Shaping a nanobody against a Rhizobium RelE/ParE family toxin

The starting design is a nanobody that lays its CDR3 loop across helical and strand residues of the target, with CDR1 and CDR2 covering the adjoining surface. The target is a type II toxin-antitoxin system RelE/ParE family toxin from an unclassified Rhizobium, possibly a single domain of it. All structures and effects on binding described here come from computation, not experiment.

Target sequence: MKVVLTLKAASDLRAINDYISLTDPNAALSIVRRLRASMRALGDMPERFSVLPGYEETGLRRRVEGNHLIIYEISLGRVYIVHVVHGASDLEALLRGRGREQPSDGG

Starting nanobody sequence: QVQLVESGGALVQPGGSLRLSCAASGFTVGLVLMRWYRQAPGKEREWVAGMVPDDDETSYEDSVKGRFTISRDDARNTVYLQMNSLKPEDTAVYYCNVLDYPLYWGQGTQVTVSS

Backbone model:
Amino acid sequence: MKVVLTLKAASDLRAINDYISLTDPNAALSIVRRLRASMRALGDMPERFSVLPGYEETGLRRRVEGNHLIIYEISLGRVYIVHVVHGASDLEALLRGRGREQPSDGG
Amino acid sequence: QVQLVESGGALVQPGGSLRLSCAASGFTVGLVLMRWYRQAPGKEREWVAGMVPDDDETSYEDSVKGRFTISRDDARNTVYLQMNSLKPEDTAVYYCNVLDYPLYWGQGTQVTVSS
Repeated sequence: MKVVLTLKAASDLRAINDYISLTDPNAALSIVRRLRASMRALGDMPERFSVLPGYEETGLRRRVEGNHLIIYEISLGRVYIVHVVHGASDLEALLRGRGREQPSDGG
Repeated sequence: QVQLVESGGALVQPGGSLRLSCAASGFTVGLVLMRWYRQAPGKEREWVAGMVPDDDETSYEDSVKGRFTISRDDARNTVYLQMNSLKPEDTAVYYCNVLDYPLYWGQGTQVTVSS
């Protein structure tokens, strides 16, 4: 199944890279590479990861990668990466378009 | 900052047509997955149509295929739902929605199909 990175998720990845790169560019590269690999792997059996707890009716799912959550949805025959957030983020605010994005945001 | 404002809902007779509009701000409609939902009284909100940003591929719920068409106007940052051959079962409040902010819902616009 095709995996598509939304503009929001692409911005999230840039923000993660930029934030970590301030202190450790090699760690930033490693973390972003792992996140991208986890995203690409969702094209295979994308329903194998849990629905997002508390948002079951939305169809949103999550995949944990290190300290980050990959929030995605299967829609229109594709896997859409909706957000990439730190596990402590306020997901509801972000998903409603009202919250402050995580420190590594690209918005 | 994200805002979606639906309009164009009206009372129409069966077989009639309407075009709904969804004016968006806070993001660019042509760069995101836009979709329409509807909610009839006493029912859950259901998906109606969607438009993929990359190649403008469209998809529709089975009961509206061939009657409804999703489209966009990038200059006005607006998405449309053209509804033809309307039936009483199309009566609902219609909402647009963007995948990037999937929990954001506007006020919706009421469509009533009645003889």

Numbering is sequential along each chain and follows no antibody scheme. In CDR3, the binder's L99 rests on the target's E73, Y80 and V82, while its L103 lies against target Y55, L95 and R96. The binder's R35 forms a salt bridge with target E73, and its D55 and E57 both pair with target R78. Each round applies one or two binder changes to the current lead, the best design so far.

The first round combines D54G and D100E, and the result is better predicted binding. In CDR2, D54 only grazed target K2, and glycine makes no lasting contact. In CDR3, D100 lay against target K8, whereas the longer glutamate rests on target V82 and makes a backbone hydrogen bond with H83. The binder's V2 gains a backbone hydrogen bond with target G97, although its D55 and V52 let go of target R78. The extra reach may help, but this round cannot divide the credit. Both changes are carried forward.

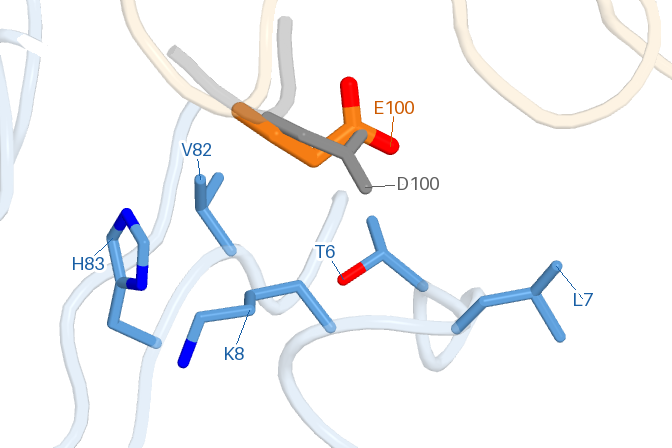
D100E near target K8, V82 and H83, with the old side chain in gray, the new one in orange and target residues in blue. Here and below, any dashes link polar atoms that lie close in one sampled model; some don't hold up in repeat predictions, and the text doesn't count them.

Applied to the current lead, P53S is predicted to favor binding. Neither proline nor serine holds a steady target contact at this CDR2 position. The neighboring V52, however, regains target R78 and makes a backbone hydrogen bond with target Y80. Removing the proline ring plausibly frees the loop to settle differently, and S53 is kept.

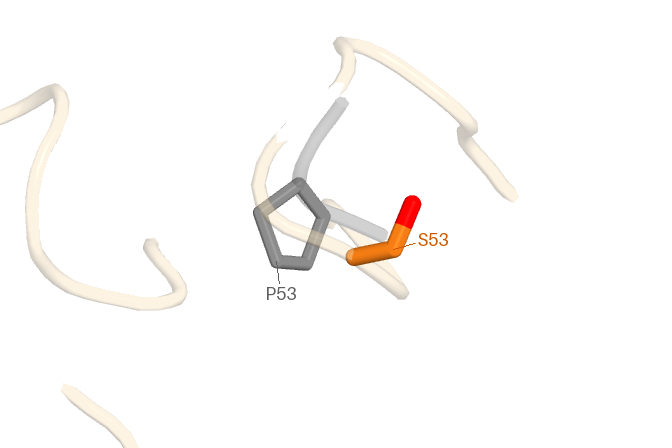
P53S, with no target residue close enough to be drawn.

The P102M variant is predicted to bind the target worse. This CDR3 proline sat against target L95. Methionine instead reaches target T58 and L60 and makes a backbone hydrogen bond with L95, while the binder's V52 loses its bond to target Y80. The new contacts may not repay the loss of a ring that restrains the loop. Proline stays.

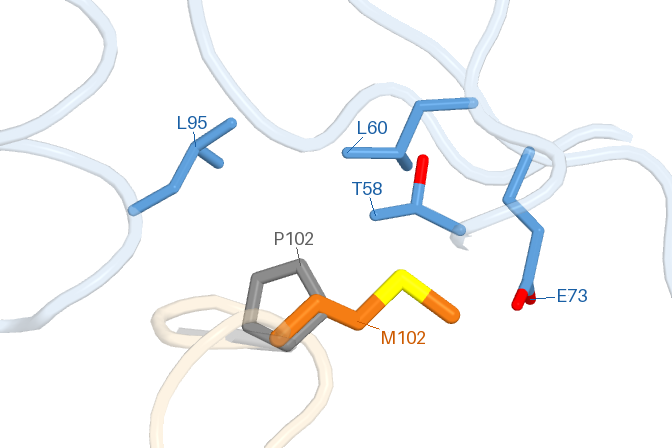
P102M near target T58, L60, E73 and L95.

After G26Q and E57L, the modelled interface is plausibly less stable. Position 26, in CDR1, has no steady contact before or after. In CDR2, leucine trades the salt bridge with target R78 for nonpolar contact with target L76. The binder's D55 takes up R78, but its W47 and V52 lose contacts. The missing glutamate is a likely cause, though not isolated here, and neither change is kept.

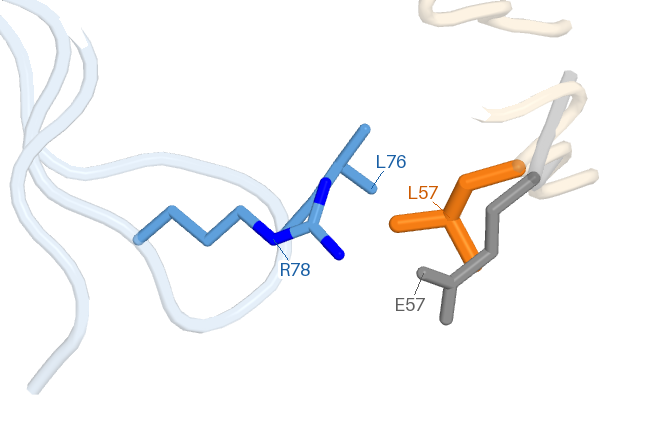
E57L near target L76 and R78, with the old binder laid onto the new pose.

With E57Y alone, the prediction is much weaker binding. Tyrosine lies against target R78 but cannot offer it a negative charge, and the binder's V52 again loses its hydrogen bond to target Y80. Together with the leucine variant, this suggests that simply covering the surface does not replace the salt bridge. E57 remains.

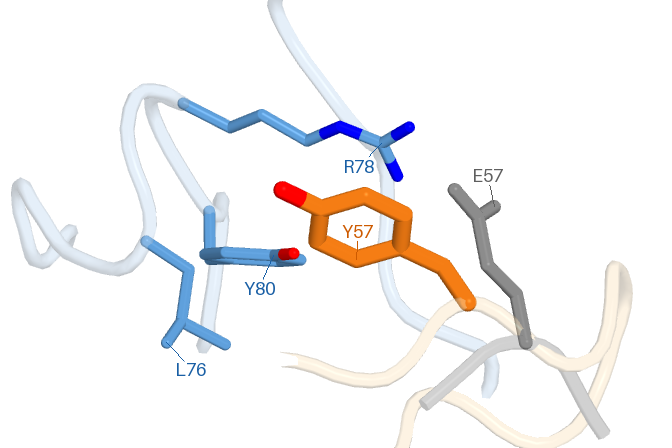
E57Y near target L76, R78 and Y80.

Applied to the current lead, R35K strongly disfavors predicted binding. At this CDR1 position lysine still forms the salt bridge with target E73, but the binder's W47 leaves target L76 and its V52 leaves target R78 and Y80. Charge alone is apparently insufficient. Arginine's longer reach and flat, multiply hydrogen-bonding tip may set the spacing for these other contacts, and it is retained.

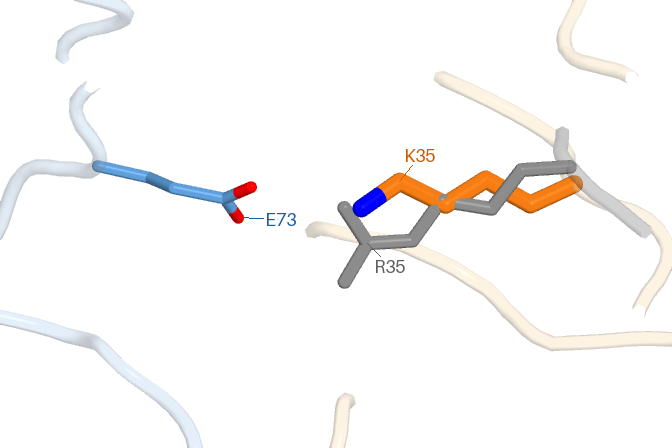
R35K beside target E73.

The variant carrying L103V and Y104G is predicted to bind far worse. No reliable pose emerges, so only the old CDR3 contacts can be read. L103 touched target Y55, T58, L95 and R96 and hydrogen-bonded through the backbone to the last two, while Y104 only brushed L95 and R96. Valine may be too short for this patch, and glycine may loosen the loop. Both are discarded.

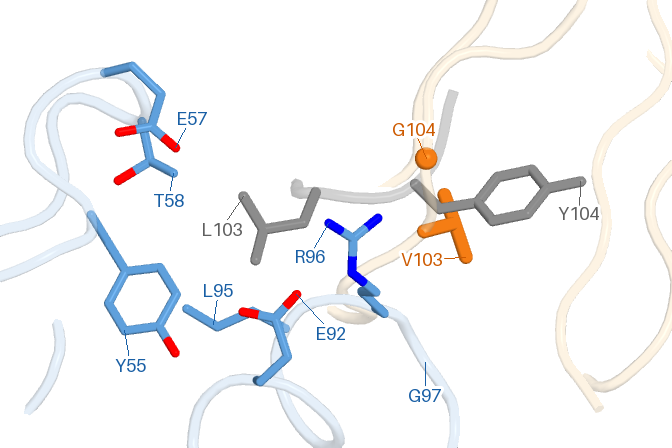
L103V and Y104G laid onto the earlier pose, near target Y55, T58, L95 and R96.

After G26N and L33N, both in CDR1, the modelled interface is plausibly more stable. N26 grazes target R100, where glycine had no steady contact. L33 rested on target Y80, whereas N33 just brushes target T6. Elsewhere, the binder's S53 takes over from L31 against target L7 and its P102 reaches target T58, while its V52 loses target R78 and the hydrogen bond to Y80. These contacts do not clearly explain the gain. The pair enters the current lead.

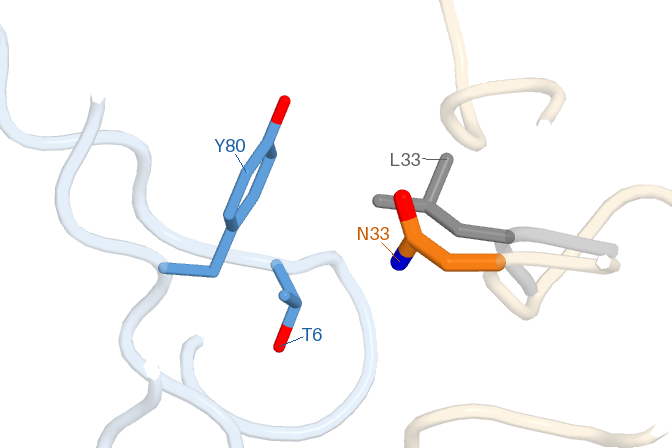
L33N near target T6 and Y80.

For L31V with Y104N, the prediction is much weaker binding, and the variant cannot be placed with confidence. Both original residues were peripheral, with L31 in CDR1 skimming target L7 and K8, and Y104 in CDR3 skimming target L95 and R96. Such light contacts do not account for the loss, so one or both residues may support loop shape. The current lead stands.

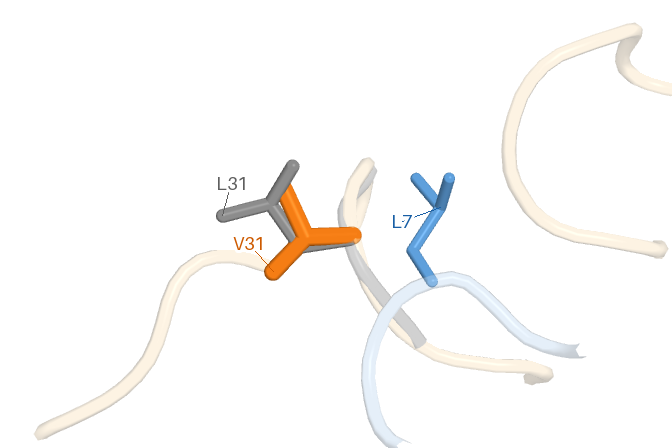
L31V laid onto the earlier pose, beside target L7.

Applied to the current lead, E57D and E100F are predicted to disfavor binding strongly, leaving no dependable pose. Aspartate keeps its charge but may fall short of target R78. Phenylalanine puts a bulky, uncharged ring where E100 met target K8, V82 and H83. Either could be responsible, and both glutamates stay.

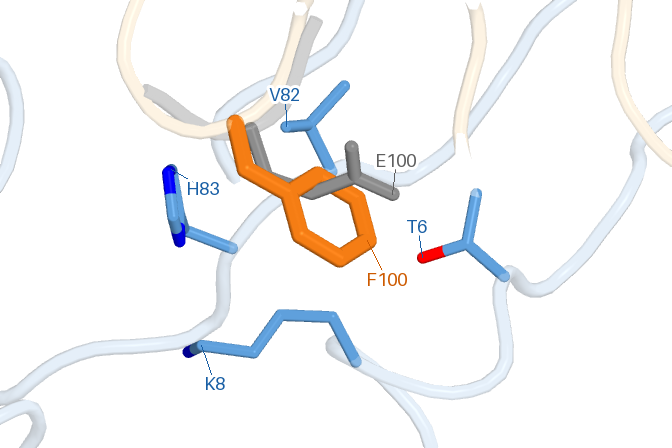
E100F near target T6, K8, V82 and H83.

The E100D variant is predicted to bind the target far worse. Aspartate preserves the backbone hydrogen bond with target H83 but no longer rests on target K8 or V82, and contacts gained by the binder's L31 and L103 do not compensate. This reversal isolates position 100 and suggests that glutamate's extra methylene matters even when charge is unchanged. E100 is kept.

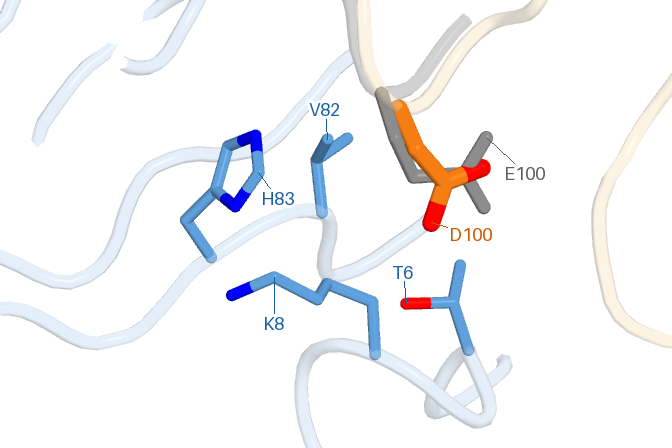
E100D near target T6, K8, V82 and H83.

After Y101K and L103K, the modelled interface is plausibly far less stable, with no well-defined pose. In CDR3, Y101 lay against target K8, G97 and R100, hydrogen-bonding to the last, and L103 covered target Y55, L95 and R96. Two lysines would bring positive charge to an already basic surface while removing aromatic and aliphatic packing. Neither is adopted.

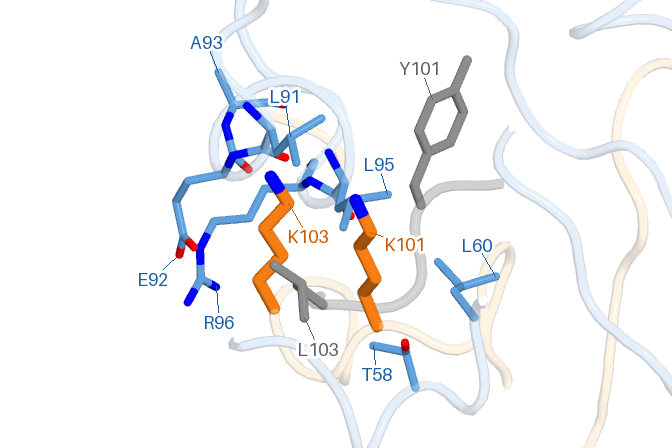
Y101K and L103K laid onto the earlier pose, near target T58, L60, L95 and R96.

With L31I and S59D, the prediction is weaker binding. Isoleucine in CDR1 sits more fully on target L7 than leucine did, and aspartate in CDR2 presses on target L76, which serine only grazed. Burying a carboxylate against leucine could cost more than the closer contacts return, although the two effects are not separated. The current lead is unchanged.

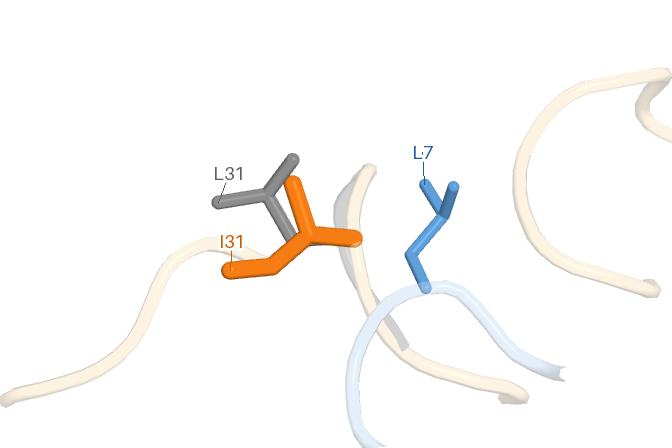
L31I beside target L7.

Applied to the current lead, L99G and E100W strongly disfavor predicted binding, and no reliable pose is found. Glycine removes the CDR3 side chain that spanned target E73, Y80 and V82, while tryptophan replaces the glutamate beside target K8 and H83. The pair probably leaves a cavity at one site and crowds the next. Both are dropped.

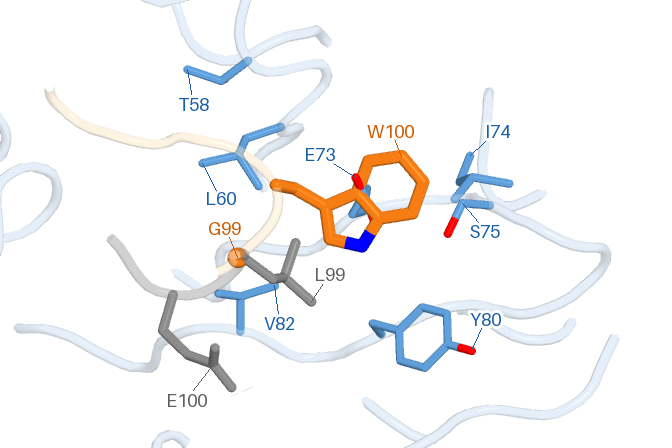
L99G and E100W laid onto the earlier pose, near target E73, Y80 and V82.

The variant carrying S53F and Y101F is predicted to bind worse. F53 touches target L7, as serine did. F101 keeps target K8 and G97 but, lacking a hydroxyl, loses the hydrogen bond to target R100 and meets target Q102 and P103 instead. The binder's T28 and L31 also engage target P103, while its E100 leaves target K8. The lost hydrogen bond may outweigh these gains, though F53 could share the cost. Neither change is kept.

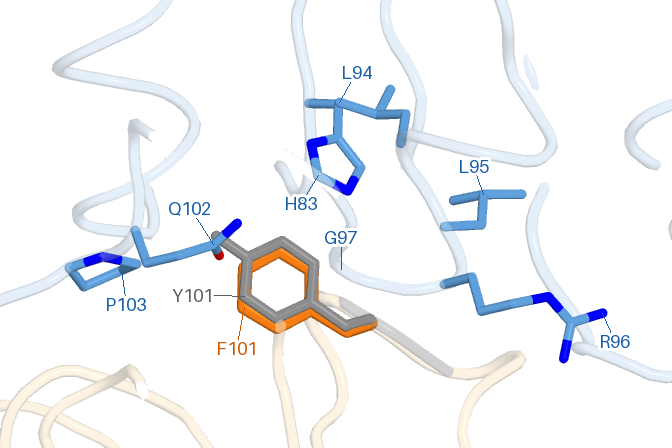
Y101F near target G97, Q102 and P103.

After R35I, the modelled interface is plausibly far less stable, and the pose becomes uncertain. Short, nonpolar isoleucine cannot form the salt bridge with target E73. Taken with the lysine result, this suggests that the site needs both the charge and the geometry of arginine. R35 stays.

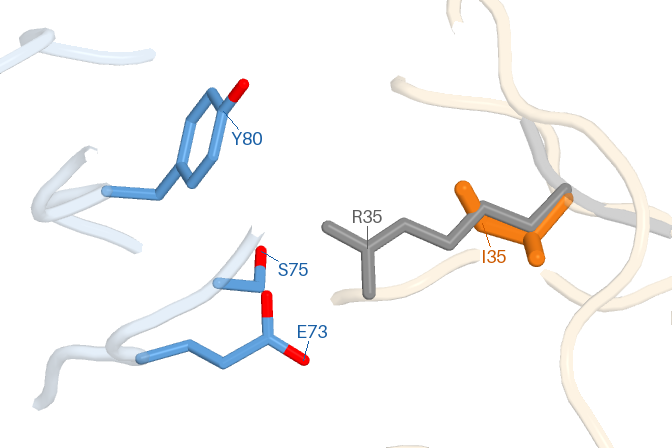
R35I laid onto the earlier pose, near target E73, S75 and Y80.

For E100K with Y104F, the prediction is much weaker binding, without a trustworthy pose. Lysine reverses the charge next to target K8, while phenylalanine removes only a hydroxyl from a residue that skimmed target L95 and R96. Repulsion is the likelier explanation, but the changes are not tested apart. Both are set aside.

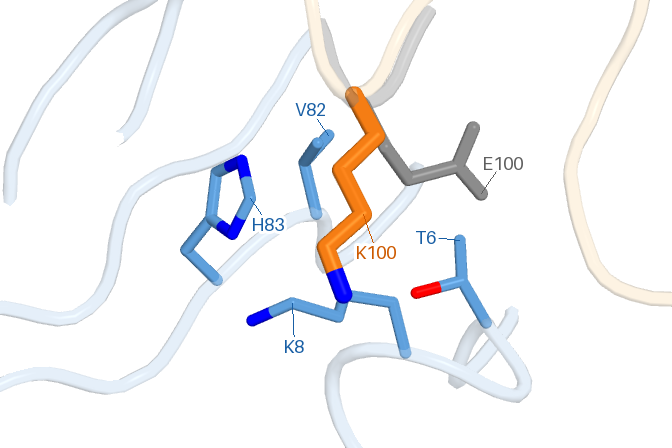
E100K laid onto the earlier pose, near target T6, K8, V82 and H83.

The best design overall is the one from the eighth round, carrying G26N, L33N, P53S, D54G and D100E. It is predicted to bind far better than the starting design, and its interface is modelled with confidence.

Final nanobody sequence: QVQLVESGGALVQPGGSLRLSCAASNFTVGLVNMRWYRQAPGKEREWVAGMVSGDDETSYEDSVKGRFTISRDDARNTVYLQMNSLKPEDTAVYYCNVLEYPLYWGQGTQVTVSS

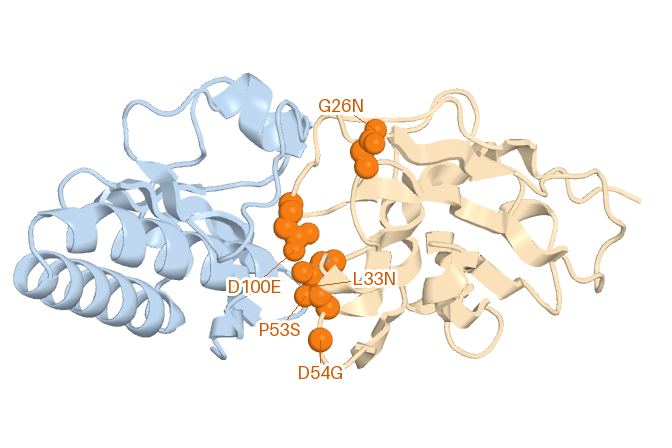
The whole final complex, with the target in pale blue, the binder in pale orange and side chains that differ from the start as orange spheres.

The predictions favor a binder whose CDR3 carries most of the interface. They favor leucine at binder position 99 over target Y80 and V82, glutamate at 100 reaching target K8 and V82, tyrosine at 101 hydrogen-bonding to target R100, proline at 102 against target T58 and L95, and leucine at 103 on target Y55, L95 and R96. Support for positions 99, 101 and 103 is less direct, since each was only altered alongside another residue. Outside CDR3, they favor two salt bridges, from binder R35 to target E73 and from binder E57 to target R78, along with serine over proline at binder position 53.

They disfavor shortening E100, replacing R35 even with lysine, and exchanging E57 for an uncharged residue. Paired changes also argue against smaller side chains at binder positions 99 and 103, lysines in CDR3 facing the target's basic residues, and a carboxylate against target L76. In these models, added contact helps less than side chains with the charge, length and shape to match their partners.